A nanobody against a lipocalin-like protein

A tyrosine, able both to pack and to hydrogen-bond, sits among hydrophobic and acidic residues on the strands of the target, a lipocalin-like domain-containing protein from Tenacibaculum.

Target: MKNLLILCIAIITLGTSCSSNDEKNLDPLIGNWYKFSENKKEVNDCEKKTTLNFKENGDYSISLYEALTNGDCISDGMDTGKWANKGNNNYGIILAGDNFEVIQKITFGENSSSFTFTEKEEDGTTYTTTYKRK

Starting nanobody: QVQLQESGGGLVQPGGSLRLSCAASGSISRIKAMGWYRQVPGKERELVATIGSSGRTYFADSARGRFTISRGNAKNTVYLQMNNLKPEDTAVYYCWSLYSSGFYSQTWGQGTQVTVSS

In silico complex, binder last:
């Protein structure tokens, strides 16, 4: 285990967790994002209202929108969760109860203007989603 | 979206056993994890056990060693085997699922009552 990780384990403060690097740089995931594409196909204007917000305190929220077949755009609710940077572009996603964590690799575009992640379903199908910074 | 339906609750004496079942329907290929939470009236809902798509399990301390969690062959059903039940296990048990819709989301069943009393 590197000395960096020992400093992050002293942990009591978020700010010292990565003291081997300057703390001025916030995690690139922090901010507001809108859904841009699924499986490399740009989504419609209604689905682009779907937004993610990642906060420095480790919370996230998603506001979901869905286009109905009749053309209406409806809110499909809001969900919340927790996240943490696990290094090497891997992020922990923690939901209900704080005792279940999904590790998700996230790829950032130029200047962190977008991020992309790919989910592998149990049937082997992949599902790739891109968000752009609002 | 994913919908969840619980079954298997009921009244049992201390030391007894119950098996809870939860069936998922809808977009089940997008399920990442399933599990069980419980709630006593006036208290917050608390984790009991979870099982991920890889089969990895987690148990709250109160459940470890007494409860087991498993998935059915079709992987759209989760079971909670509860052994050596105690009065403090009395609660409404909620099935829970983590799934993906735009990003990671969760859903809950309507709950099933478990009562441990003589």
């Amino acid at each position: 285990m590197k000395n960096l990780l020992i400093l992050c384990i002293a942990i009591i403060t978020l700010g010292t967790s990565c003291s081997s690097n300057d703390e001025k740089n916030l995690d690139p995931l922090i901010g507001n994002w809108y859904k841009f594409s699924e499986n490399k196909k740009e989504v419609n204007d209604c689905e682009k209202k779907t937004t993610l917000n990642f906060k420095e305190n480790g919370d996230y929220s998603i506001s979901l929108y869905e286009a109905l077949t009749n053309g209406d755009c409806i809110s499909d609710g809001m969900d919340t969760g927790k996240w943490a940077n696990k290094g090497n572009n891997n992020y922990g996603i923690i939901l209900a109860g704080d005792n279940f964590e999904v590790i998700q690799k996230i790829t950032f575009g130029e200047n962190s203007s977008s991020f992309t992640f790919t989910e592998k379903e149990e049937d082997g199908t992949t599902y790739t989603t891109t968000y752009k910074r609002k | 979206q994913v919908q969840l339906q619980e079954s298997g609750g009921g009244l049992v004496q201390p030391g007894g056993s119950l098996r809870l079942s939860c069936a998922a329907s809808g977009s089940i290929s997008r399920i990442k994890a399933m599990g069980w939470y419980r709630q006593v009236p006036g208290k917050e809902r608390e984790l009991v056990a979870t099982i991920g798509s890889s089969g990895r399990t987690y148990f709250a301390d109160s459940a470890r060693g007494r409860f087991t969690i498993s998935r059915g062959n079709a992987k759209n059903t989760v079971y909670l085997q509860m052994n050596n039940l105690k009065p403090e296990d009395t609660a409404v048990y909620y099935c829970w699922s983590l799934y993906s819709s735009g990003f990671y989301s969760q859903t809950w069943g309507q709950g099933t009552q478990v009562t441990v009393s003589s």

Every structure and binding effect here is computed, not measured. Numbering runs sequentially along each chain, without an antibody scheme. Each mutant is made from the running best, initially the starting nanobody, and is kept only if predicted binding improves.

Binder Tyr104, in CDR3, packs against target Ile93, Val102 and Gln104, hydrogen-bonding to the last; Thr50 grazes target Phe100. Does T50S/Y104A weaken binding?

Prediction: Yes, it does. Ala104 keeps a backbone bond to target Tyr60 but loses Gln104, and the nanobody shifts. The missing ring is the likelier cause.

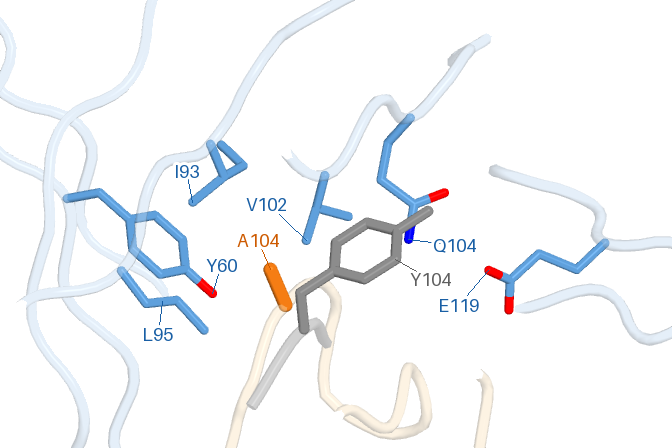
Y104A near target Tyr60, Ile93 and Gln104, with the old side chain gray, the new orange and target residues blue. Each close-up shows one of several predicted models, with close polar atoms joined by dashes; some don't hold up in repeat predictions, and the text doesn't count them.

Binder Leu98 rests on target Leu95 and Phe100, while Tyr58 has no stable partner. If Y58R/L98Q were the only difference from the running best, would binding remain the same?

Prediction: No, it would decrease sharply. No reliable binding arrangement emerges. Polar glutamine may suit this hydrophobic patch poorly.

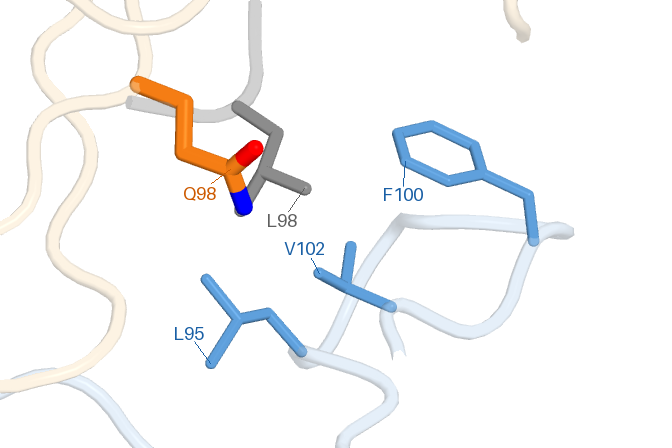
L98Q near target Leu95 and Phe100.

Binder Ala33 touches target Phe100, and Arg56 makes no lasting contact. How does A33V/R56T change affinity?

Prediction: Probably raises it, and this mutant becomes the running best. Val33 may cover Phe100 better, while Thr56 stays unengaged. Binder Tyr37 replaces Leu47 against target Asn99. Neither substitution can be credited alone.

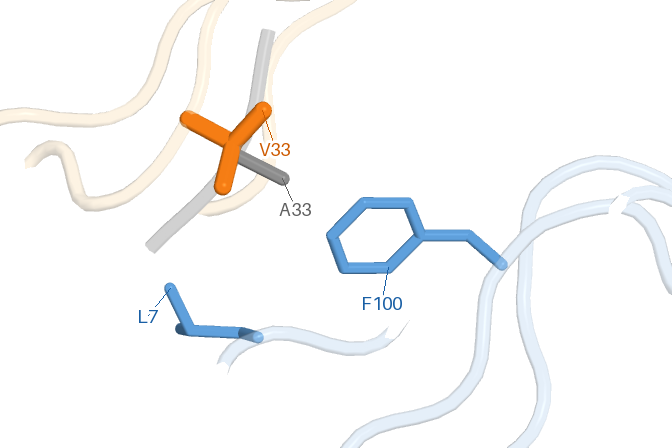
A33V near target Phe100.

Binder Phe103 nestles among target Leu52, Phe54, Tyr60, Ile93 and Phe117. Binder Arg30 forms salt bridges with target Glu119 and Glu121, and Ser100 hydrogen-bonds to Glu119. Does R30S/S100G/F103A weaken binding?

Prediction: Yes, greatly. The nanobody moves, those polar links vanish, and Ala103 reaches only Leu52 and Phe117. An underfilled pocket and lost charge pairing probably both contribute.

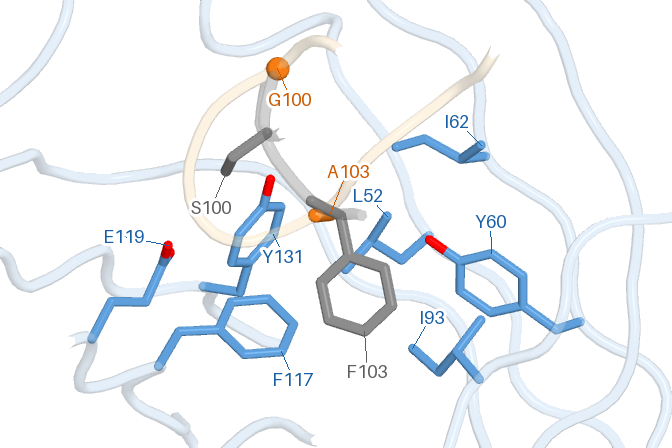
F103A/S100G near target Leu52, Phe117 and Glu119.

Binder Lys32 pairs with target Glu119 and Glu121, Ser101 brushes target Ile62 and Leu64, and Phe103 fills the pocket. With K32R/S101R/F103T, would binding remain the same?

Prediction: No, it would fall steeply. In a shifted pose, Arg32 keeps only Glu119, Arg101 pairs with target Glu38, and Thr103 hydrogen-bonds to target Tyr60. The new polar links apparently cannot replace the ring's packing.

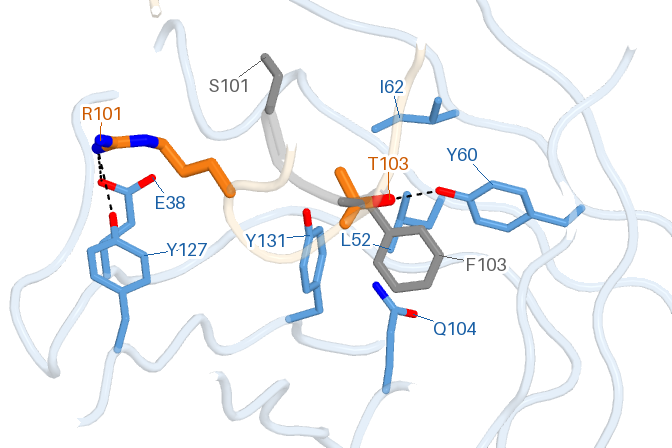
F103T/S101R near target Glu38, Leu52 and Tyr60.

Binder Thr50 now lacks a steady partner, Ser53 hydrogen-bonds to target Glu122, and Tyr104 lies against target Ile93, Val102, Gln104 and Glu119. How does T50N/S53T/Y104G change affinity?

Prediction: Probably lowers it greatly. The nanobody cannot be placed with confidence. Glycine removes the ring and may also loosen CDR3.

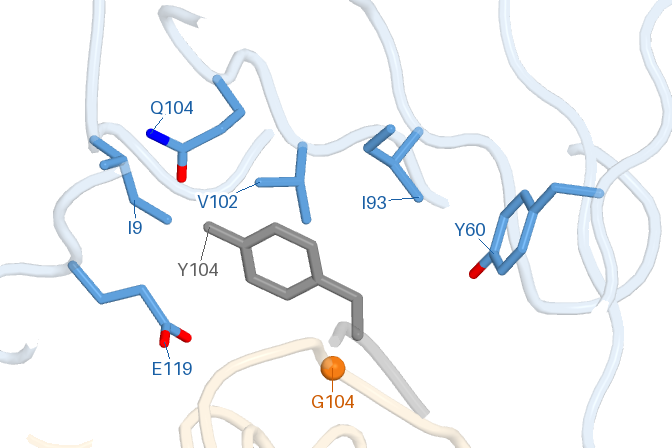
Y104G, laid onto the earlier design's pose, near target Ile93, Val102 and Gln104.

Binder Gln106 touches target Leu95 and hydrogen-bonds to the backbone of target Ala96; Tyr104 covers target Ile93 and Val102. Does Y104W/Q106V weaken binding?

Prediction: Yes, markedly. Trp104 keeps its hydrogen bonds but loses Ile93, and Val106 retains only Leu95. The larger ring may fit poorly, and valine's side chain cannot hydrogen-bond.

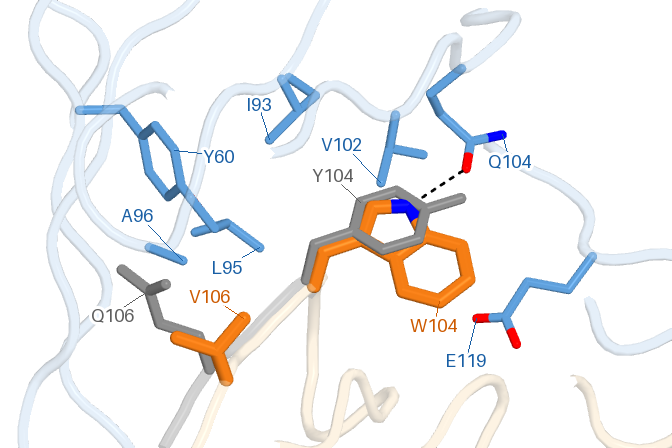
Y104W/Q106V near target Ile93, Leu95 and Ala96.

Binder Ser53 and Ser100 hydrogen-bond to target Glu122 and Glu119, respectively. If S53T/S100G were the only difference, would binding remain the same?

Prediction: No, it would decrease. Both bonds disappear, the nanobody shifts, and its Arg30 loses its salt bridges. The serines may help align the loops with the glutamates.

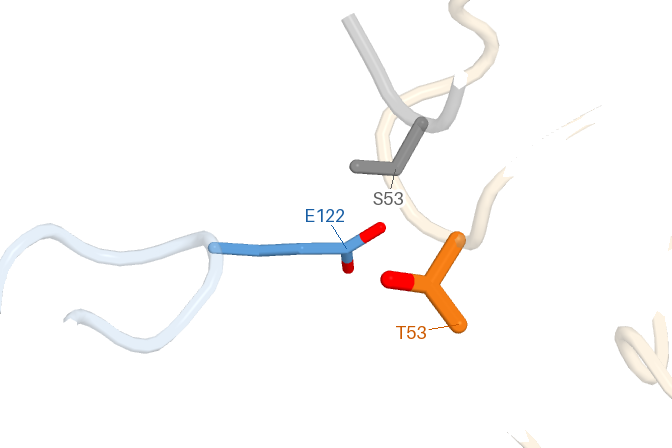
S53T near target Glu122.

Binder Arg30 and Lys32 both pair with target Glu119 and Glu121, while Ser29 has no regular contact. How does S29D/R30L/K32P change affinity?

Prediction: Probably lowers it sharply. Leu30 touches the glutamates without balancing their charge, Pro32 disengages, and Asp29 lies near target Glu38. Repulsion seems to replace attraction.

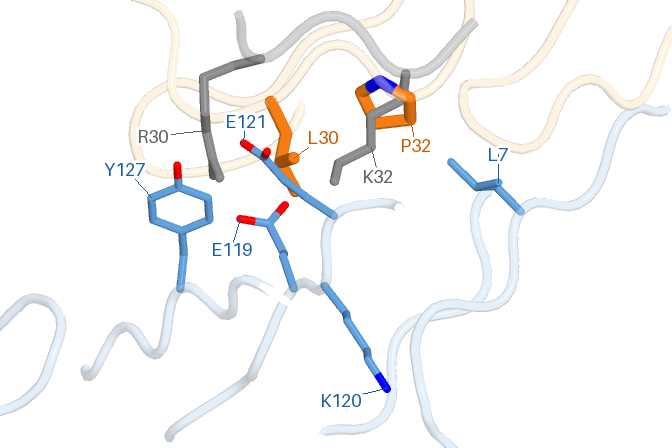
R30L/K32P near target Glu119, Glu121 and Tyr127.

Binder Trp96 leans on target Ala96 and Phe100, while Arg30 and Lys32 supply those same salt bridges. Does R30F/K32S/W96V weaken binding?

Prediction: Yes, it does. The pose changes and Val96 loses contact. Phe30 packs against the glutamates and target Tyr127, and Ser32 hydrogen-bonds to target Glu119, perhaps partly offsetting the lost charges.

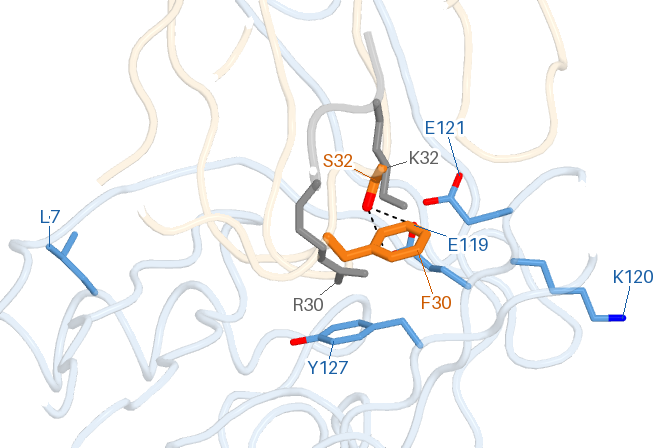
R30F/K32S near target Glu119, Glu121 and Tyr127.

Binder Leu98 and Gln106 both touch target Leu95, and Gln106 also hydrogen-bonds to target Asp79 and Ala96. With L98W/Q106N, would binding remain the same?

Prediction: No, it would drop substantially. Trp98 adds contact with target Val102, but Asn106 loses both hydrogen bonds. Asparagine may be too short, or tryptophan too bulky.

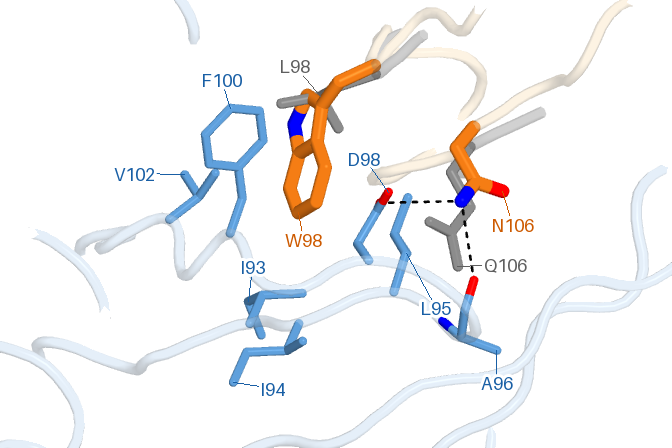
L98W/Q106N near target Leu95, Ala96 and Val102.

Binder Ser53 bonds to target Glu122, which Gly55 skims, and Tyr104 packs around target Val102. How does S53K/G55S/Y104S change affinity?

Prediction: Probably lowers it greatly. No dependable pose is available to explain why, though losing the tyrosine ring is again a plausible cause.

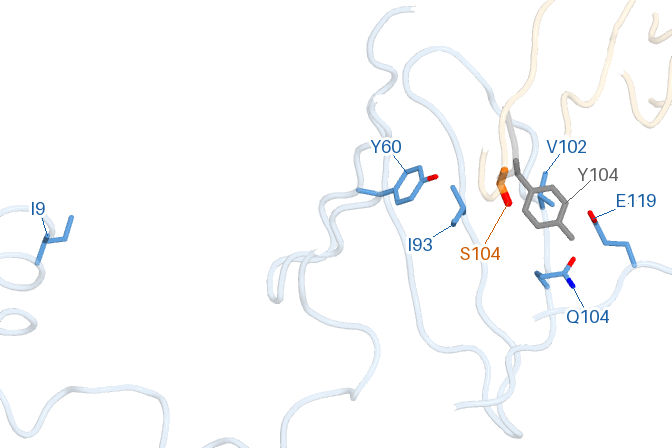
Y104S near target Ile93, Val102 and Gln104.

Binder Ser101 lightly contacts target Ile62 and Leu64, and Phe103 occupies the hydrophobic pocket. Does S101M/F103L weaken binding?

Prediction: Yes, severely. Met101 makes only glancing contacts. Leu103 touches target Leu52 and Gln104 but none of the pocket's aromatic rings, suggesting that size and shape matter alongside hydrophobicity.

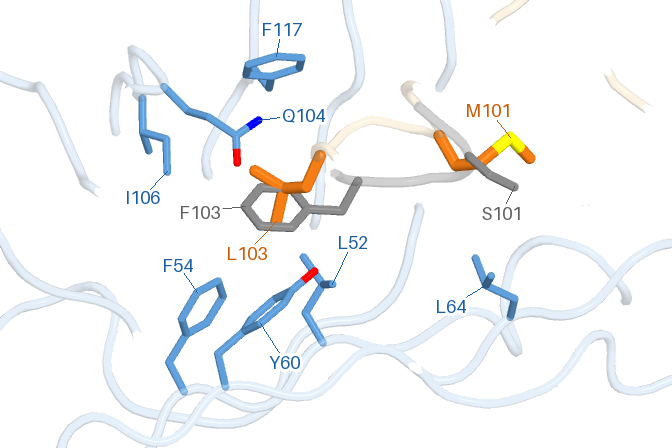
F103L/S101M near target Leu52, Phe54 and Phe117.

Binder Tyr58 has no stable partner, and Ser101 only skims target Ile62 and Leu64. If Y58S/S101G were the only difference, would binding remain the same?

Prediction: No, it would decrease. Ser58 stays unengaged and Gly101 grazes target Lys35 and Leu64. Binder Tyr104 loses target Glu119, but the contacts offer no clear explanation.

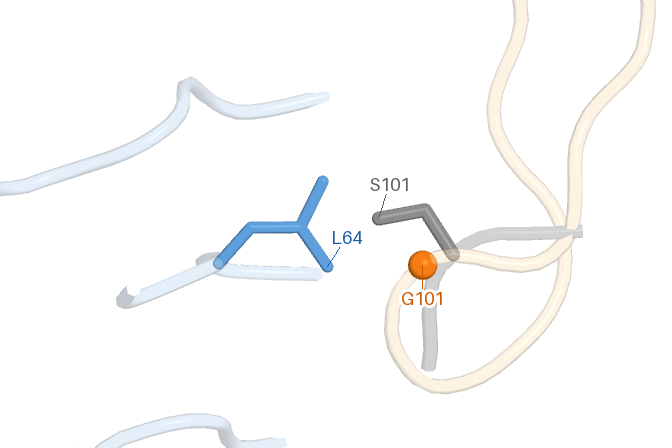
S101G near target Leu64.

Binder Gly52 just reaches target Glu122, which Ser54 holds through side chain and backbone; Ser100 bonds to target Glu119. How does G52T/S54G/S100T change affinity?

Prediction: Probably raises it, and this mutant becomes the running best. Thr52 gains a hydrogen bond to Glu122, Gly54 keeps the backbone bond, and Thr100 adds packing to its bond with Glu119. Together they may fit the glutamates more closely, although binder Arg30 loses target Glu121.

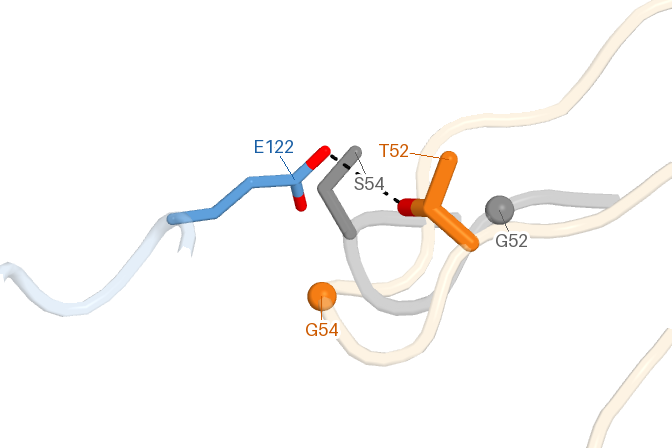
G52T/S54G near target Glu122.

The overall best carries A33V/G52T/S54G/R56T/S100T. It is predicted to bind far better than the starting nanobody, through a confidently modelled interface.

Final nanobody: QVQLQESGGGLVQPGGSLRLSCAASGSISRIKVMGWYRQVPGKERELVATITSGGTTYFADSARGRFTISRGNAKNTVYLQMNNLKPEDTAVYYCWSLYTSGFYSQTWGQGTQVTVSS

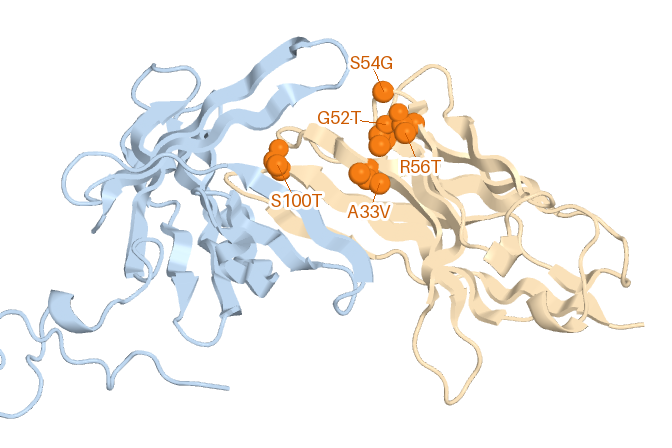
The final complex, with the target pale blue, the binder pale orange and side chains that differ from the start as orange spheres.

The predictions favor a binder with two aromatic anchors in CDR3: Phe103 in the target's hydrophobic pocket and Tyr104 across target Ile93, Val102 and Gln104. Binder Val33, Trp96 and Leu98 provide hydrophobic cover for target Leu95, Ala96 and Phe100, where binder Gln106 adds a polar link to the target backbone. Target Glu119, Glu121 and Glu122 appear best met by positive charges at binder positions 30 and 32 and small hydroxyl side chains at 52, 53 and 100.

They disfavor shrinking either anchor, removing the CDR1 positive charges, placing an acid near target Glu38, or trading Gln106's hydrogen bonds for bulk elsewhere. Because every mutant combines substitutions, each preference remains an inference.